# Designing a minibinder for an Actinoplanes protein

The target is a putative restriction endonuclease domain-containing protein from Actinoplanes, possibly a single domain of it.

Target sequence: MDLDALAAMAAADETHRYELSADGALSIMPAGDPERALTVSRLVCWLMDQGLSPEQVVISCAIKVAAGARVPDVTVWAKGKPPRSVQSGYAATDGLLQIVEVVAPGTEAFDQVARRGEYAAAGILRYWIVEEDGTVLRHALDVRGRQYVPDPAGPLPLADLLSSGPDAFDDVVGV

Starting binder, 67 residues: SKEPLRLDLPLEPHPHLRLVRDGGKVYVEDRNGNEIDADVLIAYETEYGLHAIIRFFDDADRRRRRR

Modelled complex:
């Protein structure tokens, strides 16, 4: 399967989100979960409160990752480097600083490991996961840019993250 | 309700595939109802739609899996 075919499926069925893993597995997920949508909305608002501009925080932006494509819930882009399409509406990851994914119920460990490896290999600086139970797991690329390392402050509840102010995180992702 | 889910997926010459659940077996059919050689790693319905992960095989993989 290729990205032109993936884009055609996505265009034909907007009730689902379609992804292709680096090793060619097709992923199909519901697009309309209001609880996840509310979580995404709150995250976007919080990110802008940290000093990011509206053009730096994009929801459901389809990106090309290796030979595949993903549609992360939230993407954070460097100033002056907005998403730009490079194939069939899939954006290049140049300028992509951070991904935040809100885990859907029933997500399997093998899928999370695959996504994490793909994003690290693409050089995406920060990767945050909001678990089903509301726990936020924060990761950043190690100093060599090869793999994600958990934030030494550890996991935290989403509610604690969302109530934190601008100085809760050193240097907004757009530094 | 556990009905077959039909999704338009790319497949030659007409890109129509259907996920089918029949008892405990989940598989993929083409537009003619023929089973496609693929692994369904995840498949379940939610209130909001389908959640599935499907791995398609190349010819070498198909030969290894034939009975």
């Amino acid at each position: 399967m290729d990205l032109d075919a993936l884009a055609a499926m996505a265009a034909a069925d907007e009730t689902h989100r379609y992804e292709l893993s680096a090793d060619g597995a097709l992923s199909i997920m519901p697009a309309g979960d209001p609880e996840r949508a509310l979580t995404v909305s709150r995250l976007v608002c919080w990110l802008m409160d940290q000093g990011l501009s509206p053009e730096q925080v994009v929801i459901s932006c389809a990106i090309k990752v290796a030979a595949g494509a993903r549609v992360p819930d939230v993407t954070v882009w460097a100033k002056g480097k907005p998403p730009r399409s490079v194939q069939s509406g899939y954006a290049a990851t140049d300028g992509l600083l951070q991904i935040v994914e809100v885990v859907a119920p029933g997500t399997e460990a093998f899928d999370q490991v695959a996504r994490r490896g793909e994003y690290a290999a693409a050089g995406i600086l920060r990767y945050w996961i909001v678990e089903e139970d509301g726990t936020v797991l924060r990761h950043a690329l190690d100093v060599r840019g090869r793999q994600y390392v958990p934030d030494p402050a550890g996991p935290l509840p989403l509610a604690d993250l969302l109530s934190s102010g601008p100085d809760a995180f050193d240097d907004v992702v757009g530094v | 309700s556990k009905e077959p889910l039909r999704l338009d997926l790319p497949l030659e010459p007409h890109p129509h595939l259907r996920l089918v659940r029949d008892g405990g077996k989940v598989y993929v059919e083409d537009r003619n109802g023929n089973e496609i050689d693929a692994d369904v790693l995840i498949a379940y319905e939610t209130e909001y739609g389908l959640h599935a992960i499907i791995r398609f095989f190349d010819d070498a993989d198909r030969r290894r899996r034939r009975r």

The site centres on a target strand that includes L26, S27 and I28. The binder's fifth strand pairs with it through backbone hydrogen bonds from A52 and I54, while its fourth strand lies against target P105, G106, E108 and F110. All structures and binding effects here are computed, not measured. Each trial modifies the template, meaning the best design so far.

## The paired strand and its flanks

Trial 1. Versus the template, G49D/H51N/A52L is predicted to bind far worse. All three positions lie in the fifth strand. G49 grazes target H16 and P30, H51 sits lightly between the target's I28–P30 segment and its loop around P105, and A52 pairs with target I28. The variant has no reliable binding pose, so no single substitution can be blamed.

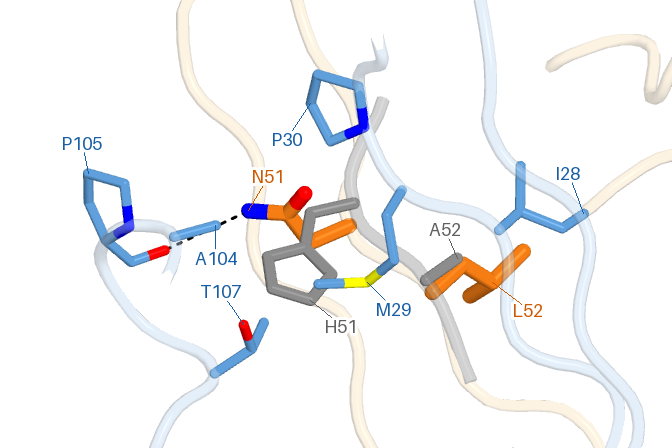
H51N and A52L near target I28, M29, P30 and P105, with old side chains in gray, new ones in orange and target residues in blue. Only one of the repeated predictions is pictured each time, with dashes for its possible hydrogen bonds; the text counts only contacts that most of the models share.

Trial 2. For L9Y/Y48N/L50H, the predicted verdict is an impaired binder. In the first strand, Y9 trades leucine's contact with target M9 for Y18 and I28. The loop residue Y48 covers target G32, D33 and P34, whereas the smaller N48 reaches only D33. H50 keeps the backbone hydrogen bond to target H16 but no longer packs against it. These losses may outweigh the new contacts.

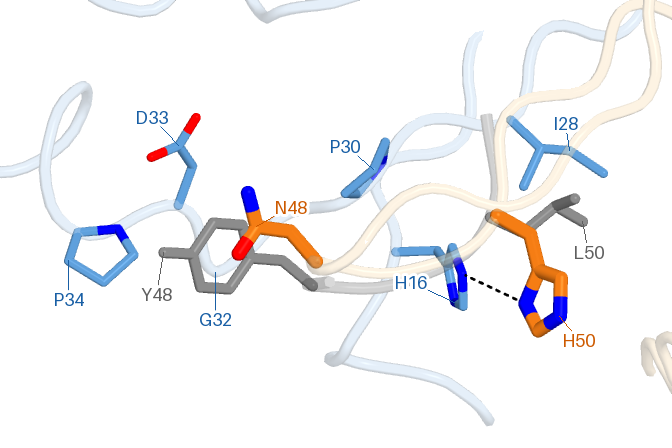
Y48N and L50H with target H16, G32, D33 and P34.

Trial 3. In the modelled complex, Y48L/I53E/F56L is an affinity-reducing change. I53 rests against target S27, F110 and D111. Its replacement hydrogen-bonds to S27 and still touches F110, but brings a negative charge close to D111, a likely source of repulsion. L48 contacts target P30 and D33 but misses P34, and L56 gives up phenylalanine's packing on target M1 and L26. Binder L41 also loses target F110.

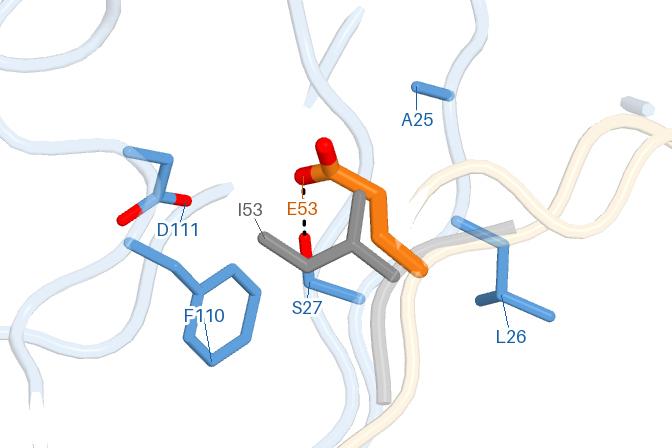
I53E beside target S27, F110 and D111.

Trial 4. The computed binding outcome for H51N, compared with the template, is a large loss. Asparagine leaves the binder without a dependable pose, so this substitution alone could account for trial 1. Histidine's light contacts do not explain so large an effect, though its ring may fit the space between the two target segments in a way that a small amide cannot.

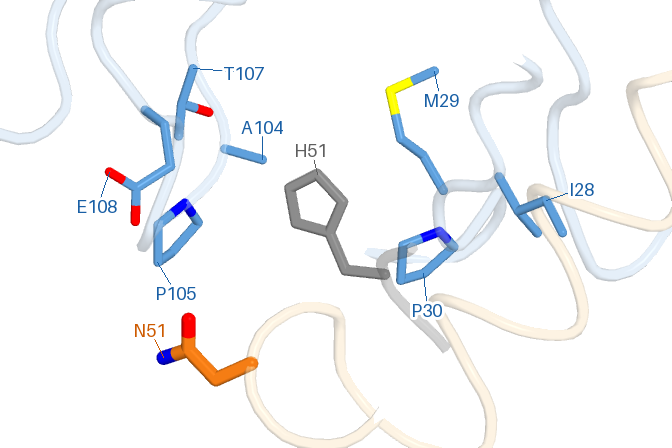
H51N overlaid on the template's pose, among target I28, M29, P30, P105 and T107.

## The surface around target E108 and F110

Trial 5. With I42S applied, predicted binding is enhanced. In the fourth strand, isoleucine packs against target E108 and F110. Serine keeps the E108 contact and adds a hydrogen bond to it. A small hydroxyl group probably suits this acidic neighbour better than a branched hydrocarbon does. I42S joins the template.

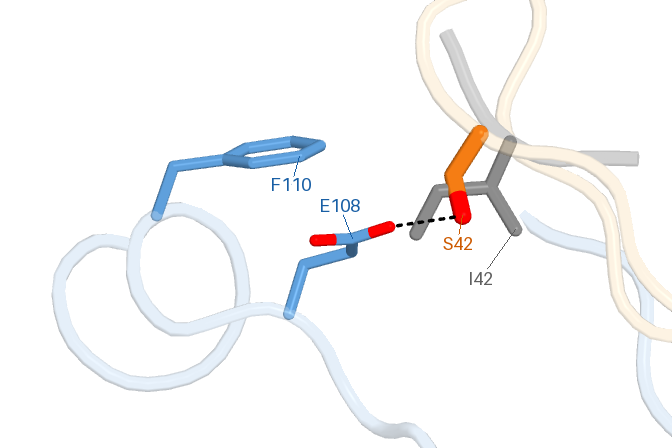
I42S next to target E108 and F110.

Trial 6. In the Y48Q/I53M/I54V variant, modelled recognition of the target is much poorer than in the template. The substitutions remove the ring lying over target P30, D33 and P34, put a flexible chain where I53 meets target F110, and shorten the residue paired with target L26. No convincing pose emerges, and their effects cannot be separated.

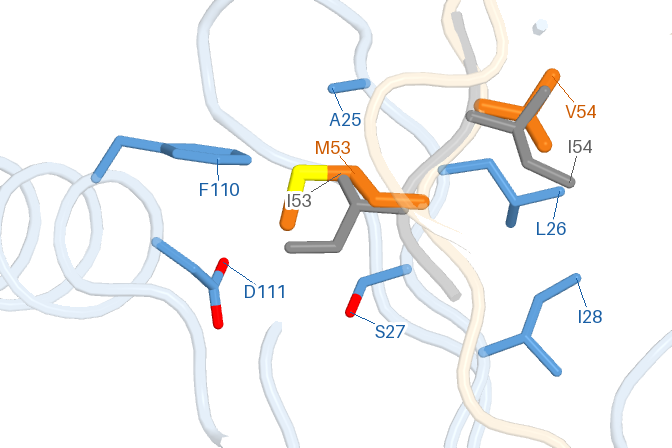
I53M and I54V near target L26, S27, F110 and D111.

## The first and fifth strands

Trial 7. Versus the template, P10A/I54V/R55V is expected to bind worse. P10 packs against target M9, A12 and D13, while alanine only brushes M9. V55 touches target A25 but loses arginine's hydrogen bond to the backbone of target D23. V54 still pairs with target L26, which makes the other two substitutions the more obvious suspects.

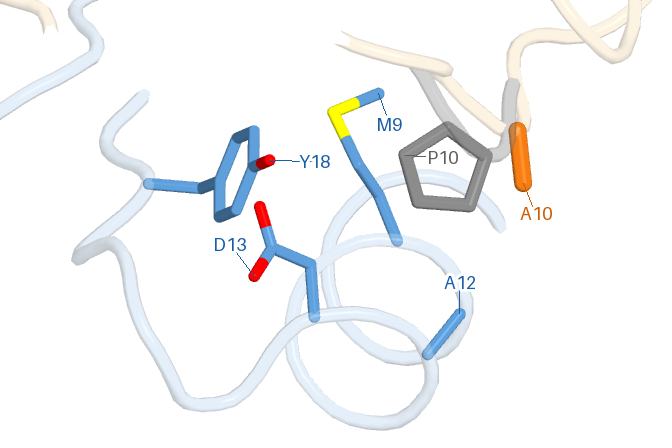
P10A with target M9, A12, D13 and Y18.

Trial 8. The computed verdict on P10V/G49W/L50W is a severely impaired binder. The pose changes, and V10 now makes the backbone bonds to target L26 and I28 that belonged to the fifth strand. W49 packs on target H16, Y18 and I28, while W50 has no lasting contact. Two bulky rings may not fit where glycine and leucine only skim the target, and removing proline frees a backbone NH for a competing pairing.

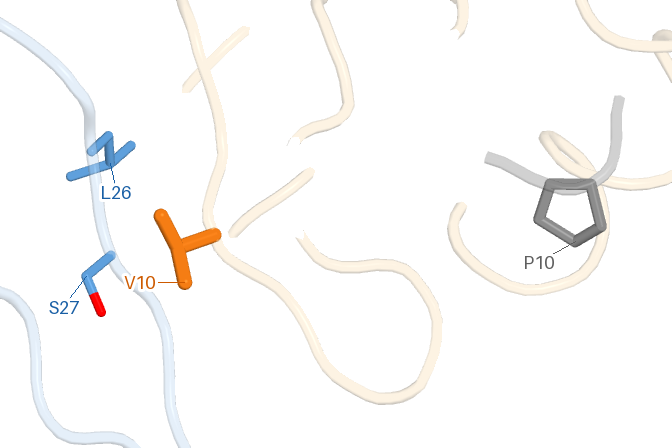
P10V beside target L26 and S27, with the template overlaid.

Trial 9. F56L is predicted to be an affinity-neutral change. In this template, F56 only grazes target L26, and leucine only grazes target M1. The ring at this end of the strand seems dispensable, which suggests that the loss in trial 3 comes from positions 48 or 53. The template keeps F56.

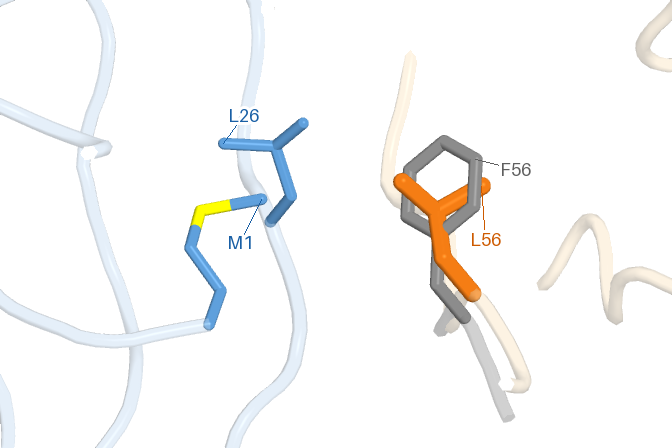
F56L near target M1 and L26.

Trial 10. Against the template, the modelled outcome for L7N/L9T/F56M is a wash. L7 packs on target I28 and L9 touches it lightly, but neither polar replacement holds a contact. M56 is about as peripheral as phenylalanine. These hydrophobic side chains apparently contribute little, and the template is unchanged.

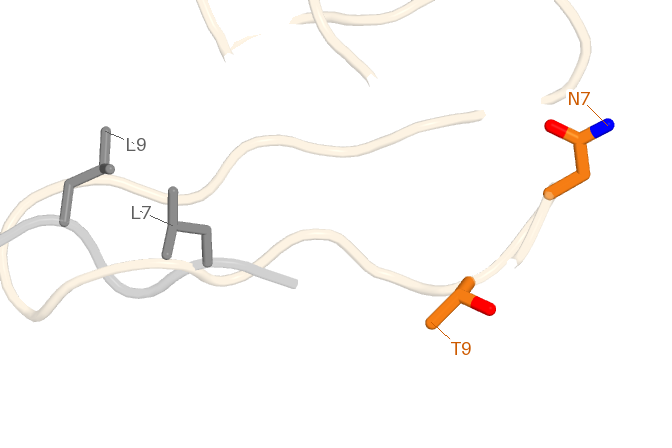
L7N and L9T with the template overlaid, and no target residue close enough to be drawn.

## The strand centre and binder position 11

Trial 11. With A52D applied, predicted binding is sharply reduced. A52 both pairs with the backbone of target I28 and packs against that residue, and the variant finds no reliable pose. Aspartate would press a charge against a hydrophobic side chain, and it is also a poor strand former. Leucine appears here only alongside H51N, so the tolerance for a larger nonpolar group remains unknown.

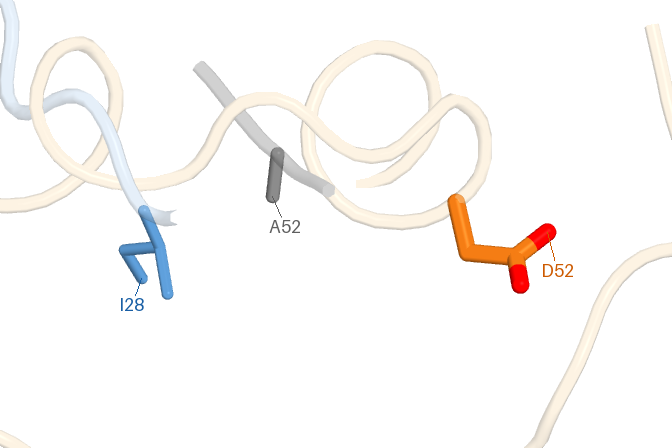
A52D overlaid on the template's pose, beside target I28.

Trial 12. In the L11H/L41Y/H51N variant, computed recognition is far poorer than in the template. The original residues pack on the target: L11 on M1 and M9, L41 on F110, and H51 on P30. No trustworthy pose remains. Since H51N has that effect by itself, little is learned about the other two substitutions.

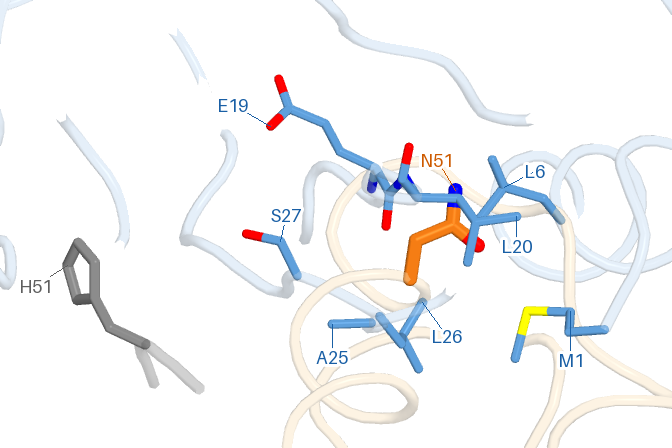
H51N in an overlay on the template's pose, with target M1, L6, E19, L20, A25, L26 and S27.

Trial 13. Versus the template, L11N is predicted to bind about equally well. Asparagine gives up this loop residue's packing on target M1 and M9 at no clear cost, so those contacts seem to matter little. The template retains L11.

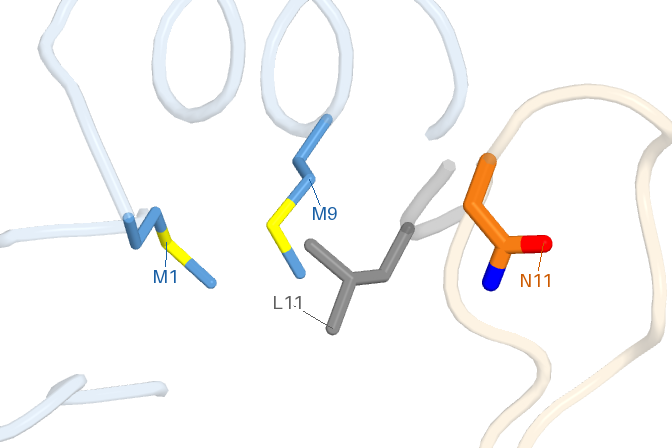
L11N with target M1 and M9.

Trial 14. For L11M/G49Q/R55Y, the predicted verdict is a greatly impaired binder. With no credible pose, new contacts cannot be read. Position 11 has just tolerated a substitution, so suspicion falls on the side chain added at G49, close to target P30, or on the loss of the arginine that bonds to target D23. Neither is tested alone.

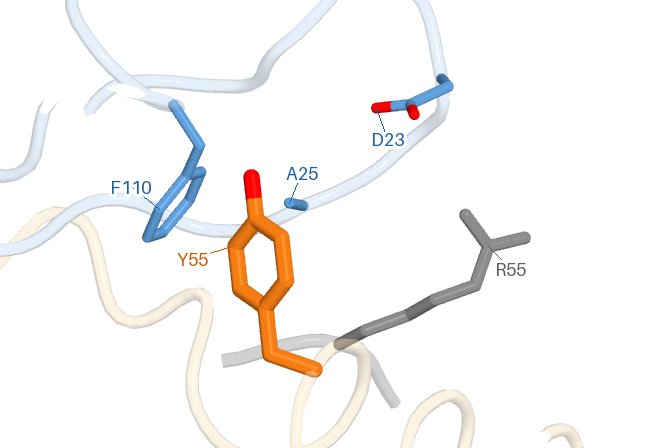
R55Y overlaid on the template's pose, near target D23, A25 and F110.

## The loop after the first strand and the wider interface

Trial 15. In the modelled complex, E12P/H14F/F57H is an affinity-enhancing change. None of the three original loop residues holds a contact with the target. Now P12 packs on target H16, and F14 on target M9 and L26, while H57 stays out of contact. Binder P13 also gains target M9 and Y18, and binder K2 reaches target G106, although binder L7 and P10 lose contacts. Proline plausibly stiffens the loop while phenylalanine covers a hydrophobic patch, but their shares are not isolated. All three substitutions enter the template.

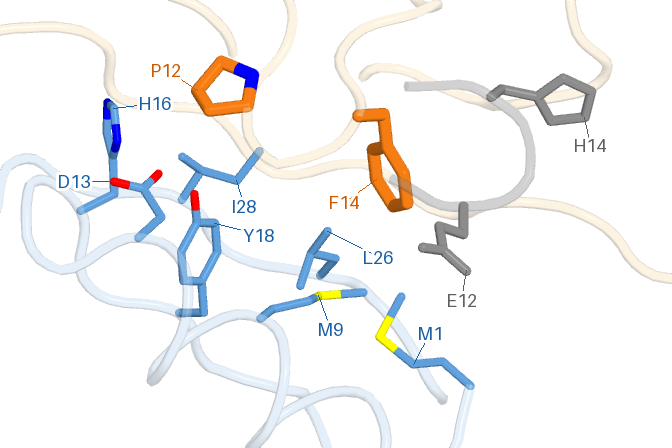
E12P and H14F near target M9, H16, Y18 and L26, with the preceding design overlaid.

Trial 16. The predicted outcome for L50V, relative to the new template, is a loss. Both side chains lightly touch target H16, I28, M29 and P30, so local contacts do not explain it. Elsewhere, binder P12 moves from target H16 to A8, P13 loses target M9, and K2 loses target G106. Leucine may help position the neighbouring binder loop.

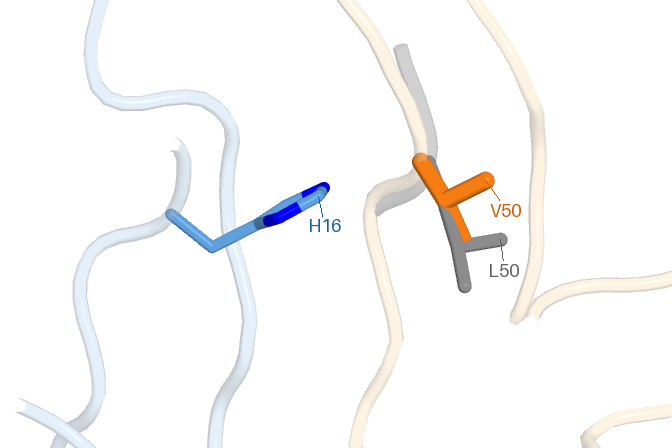
L50V beside target H16.

Trial 17. With P15G/D30N/Y44V applied, binding is expected to be reduced. Y44 hydrogen-bonds to the backbone of target P105 and packs on P105 and G106, whereas valine keeps only G106. Positions 15 and 30 make no persistent target contact before or after. Glycine could still loosen the loop, and binder P12 and P13 do lose target H16 and M9, respectively.

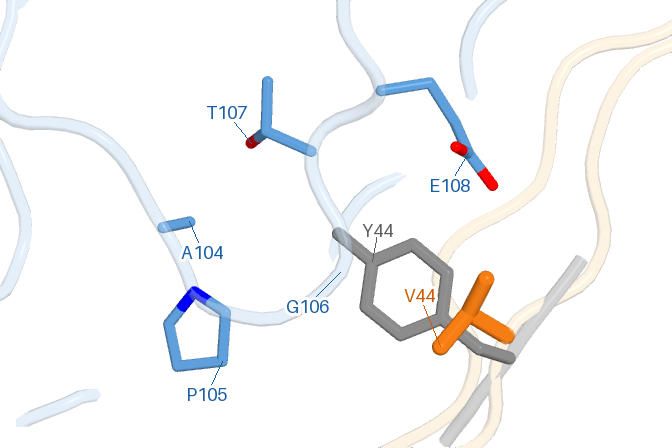
Y44V against the target loop from A104 to E108.

Trial 18. In the L11H variant, predicted recognition is poorer than in the template. Leucine grazes target I28, while histidine grazes target M9 and A12. Binder P12 loses target H16, P13 loses target Y18, and K2 loses target G106. Because L11N is tolerated in the earlier template, the cost probably reflects a disturbance of the remodelled loop more than a need for leucine's own contacts.

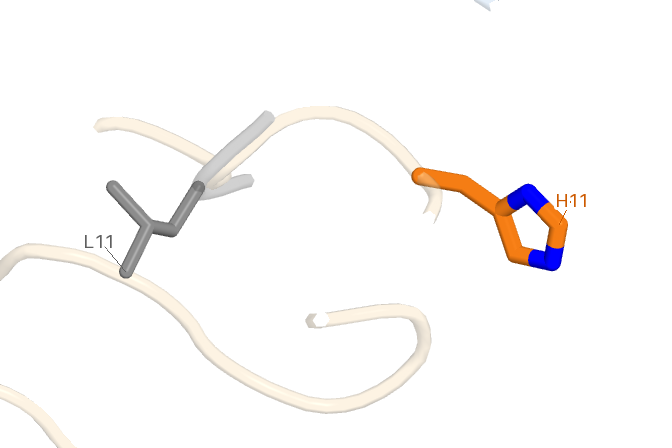
L11H with the template overlaid, and no target residue close enough to be drawn.

## The complete interface

The best design comes from trial 15 and carries E12P/H14F/I42S/F57H. It is predicted to bind far better than the starting binder, and its interface is modelled with confidence.

Final sequence: SKEPLRLDLPLPPFPHLRLVRDGGKVYVEDRNGNEIDADVLSAYETEYGLHAIIRFHDDADRRRRRR

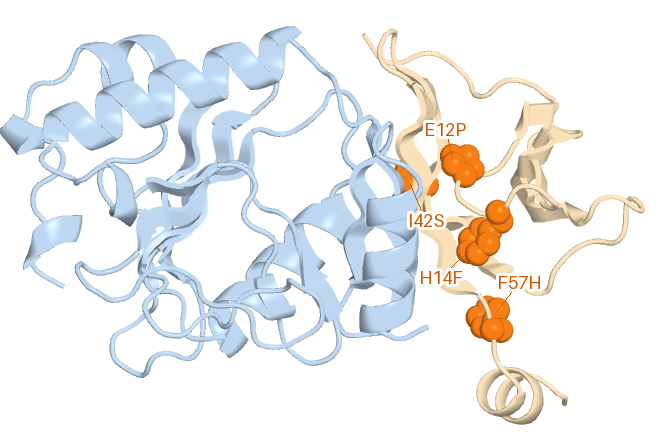
The final complex, with the target in pale blue, the binder in pale orange and side chains that differ from the start as orange spheres.

The predictions favor a binder that pairs with target L26 and I28 through positions 54 and 52. That strand does best with alanine at 52, histidine at 51, leucine at 50 and hydrophobic I53 against target F110. R55 forms a salt bridge with target D23 in the final model.

Around the strand, the models favor a small hydrogen-bonding residue at 42 for target E108, leucine at 41 on target F110, and tyrosines at 44 and 48 against target P105 and P34. A loop with P12, P13 and F14 covers target M9, H16, Y18 and L26. Positions 7, 9 and 56 appear tolerant in the template where they show neutral results.

The clearest substitutions to avoid are H51N and A52D, followed by L50V and, with the remodelled loop, L11H. An acid near target D111 and any side chain at binder position 49 also look unfavorable, although that evidence comes only from combined substitutions.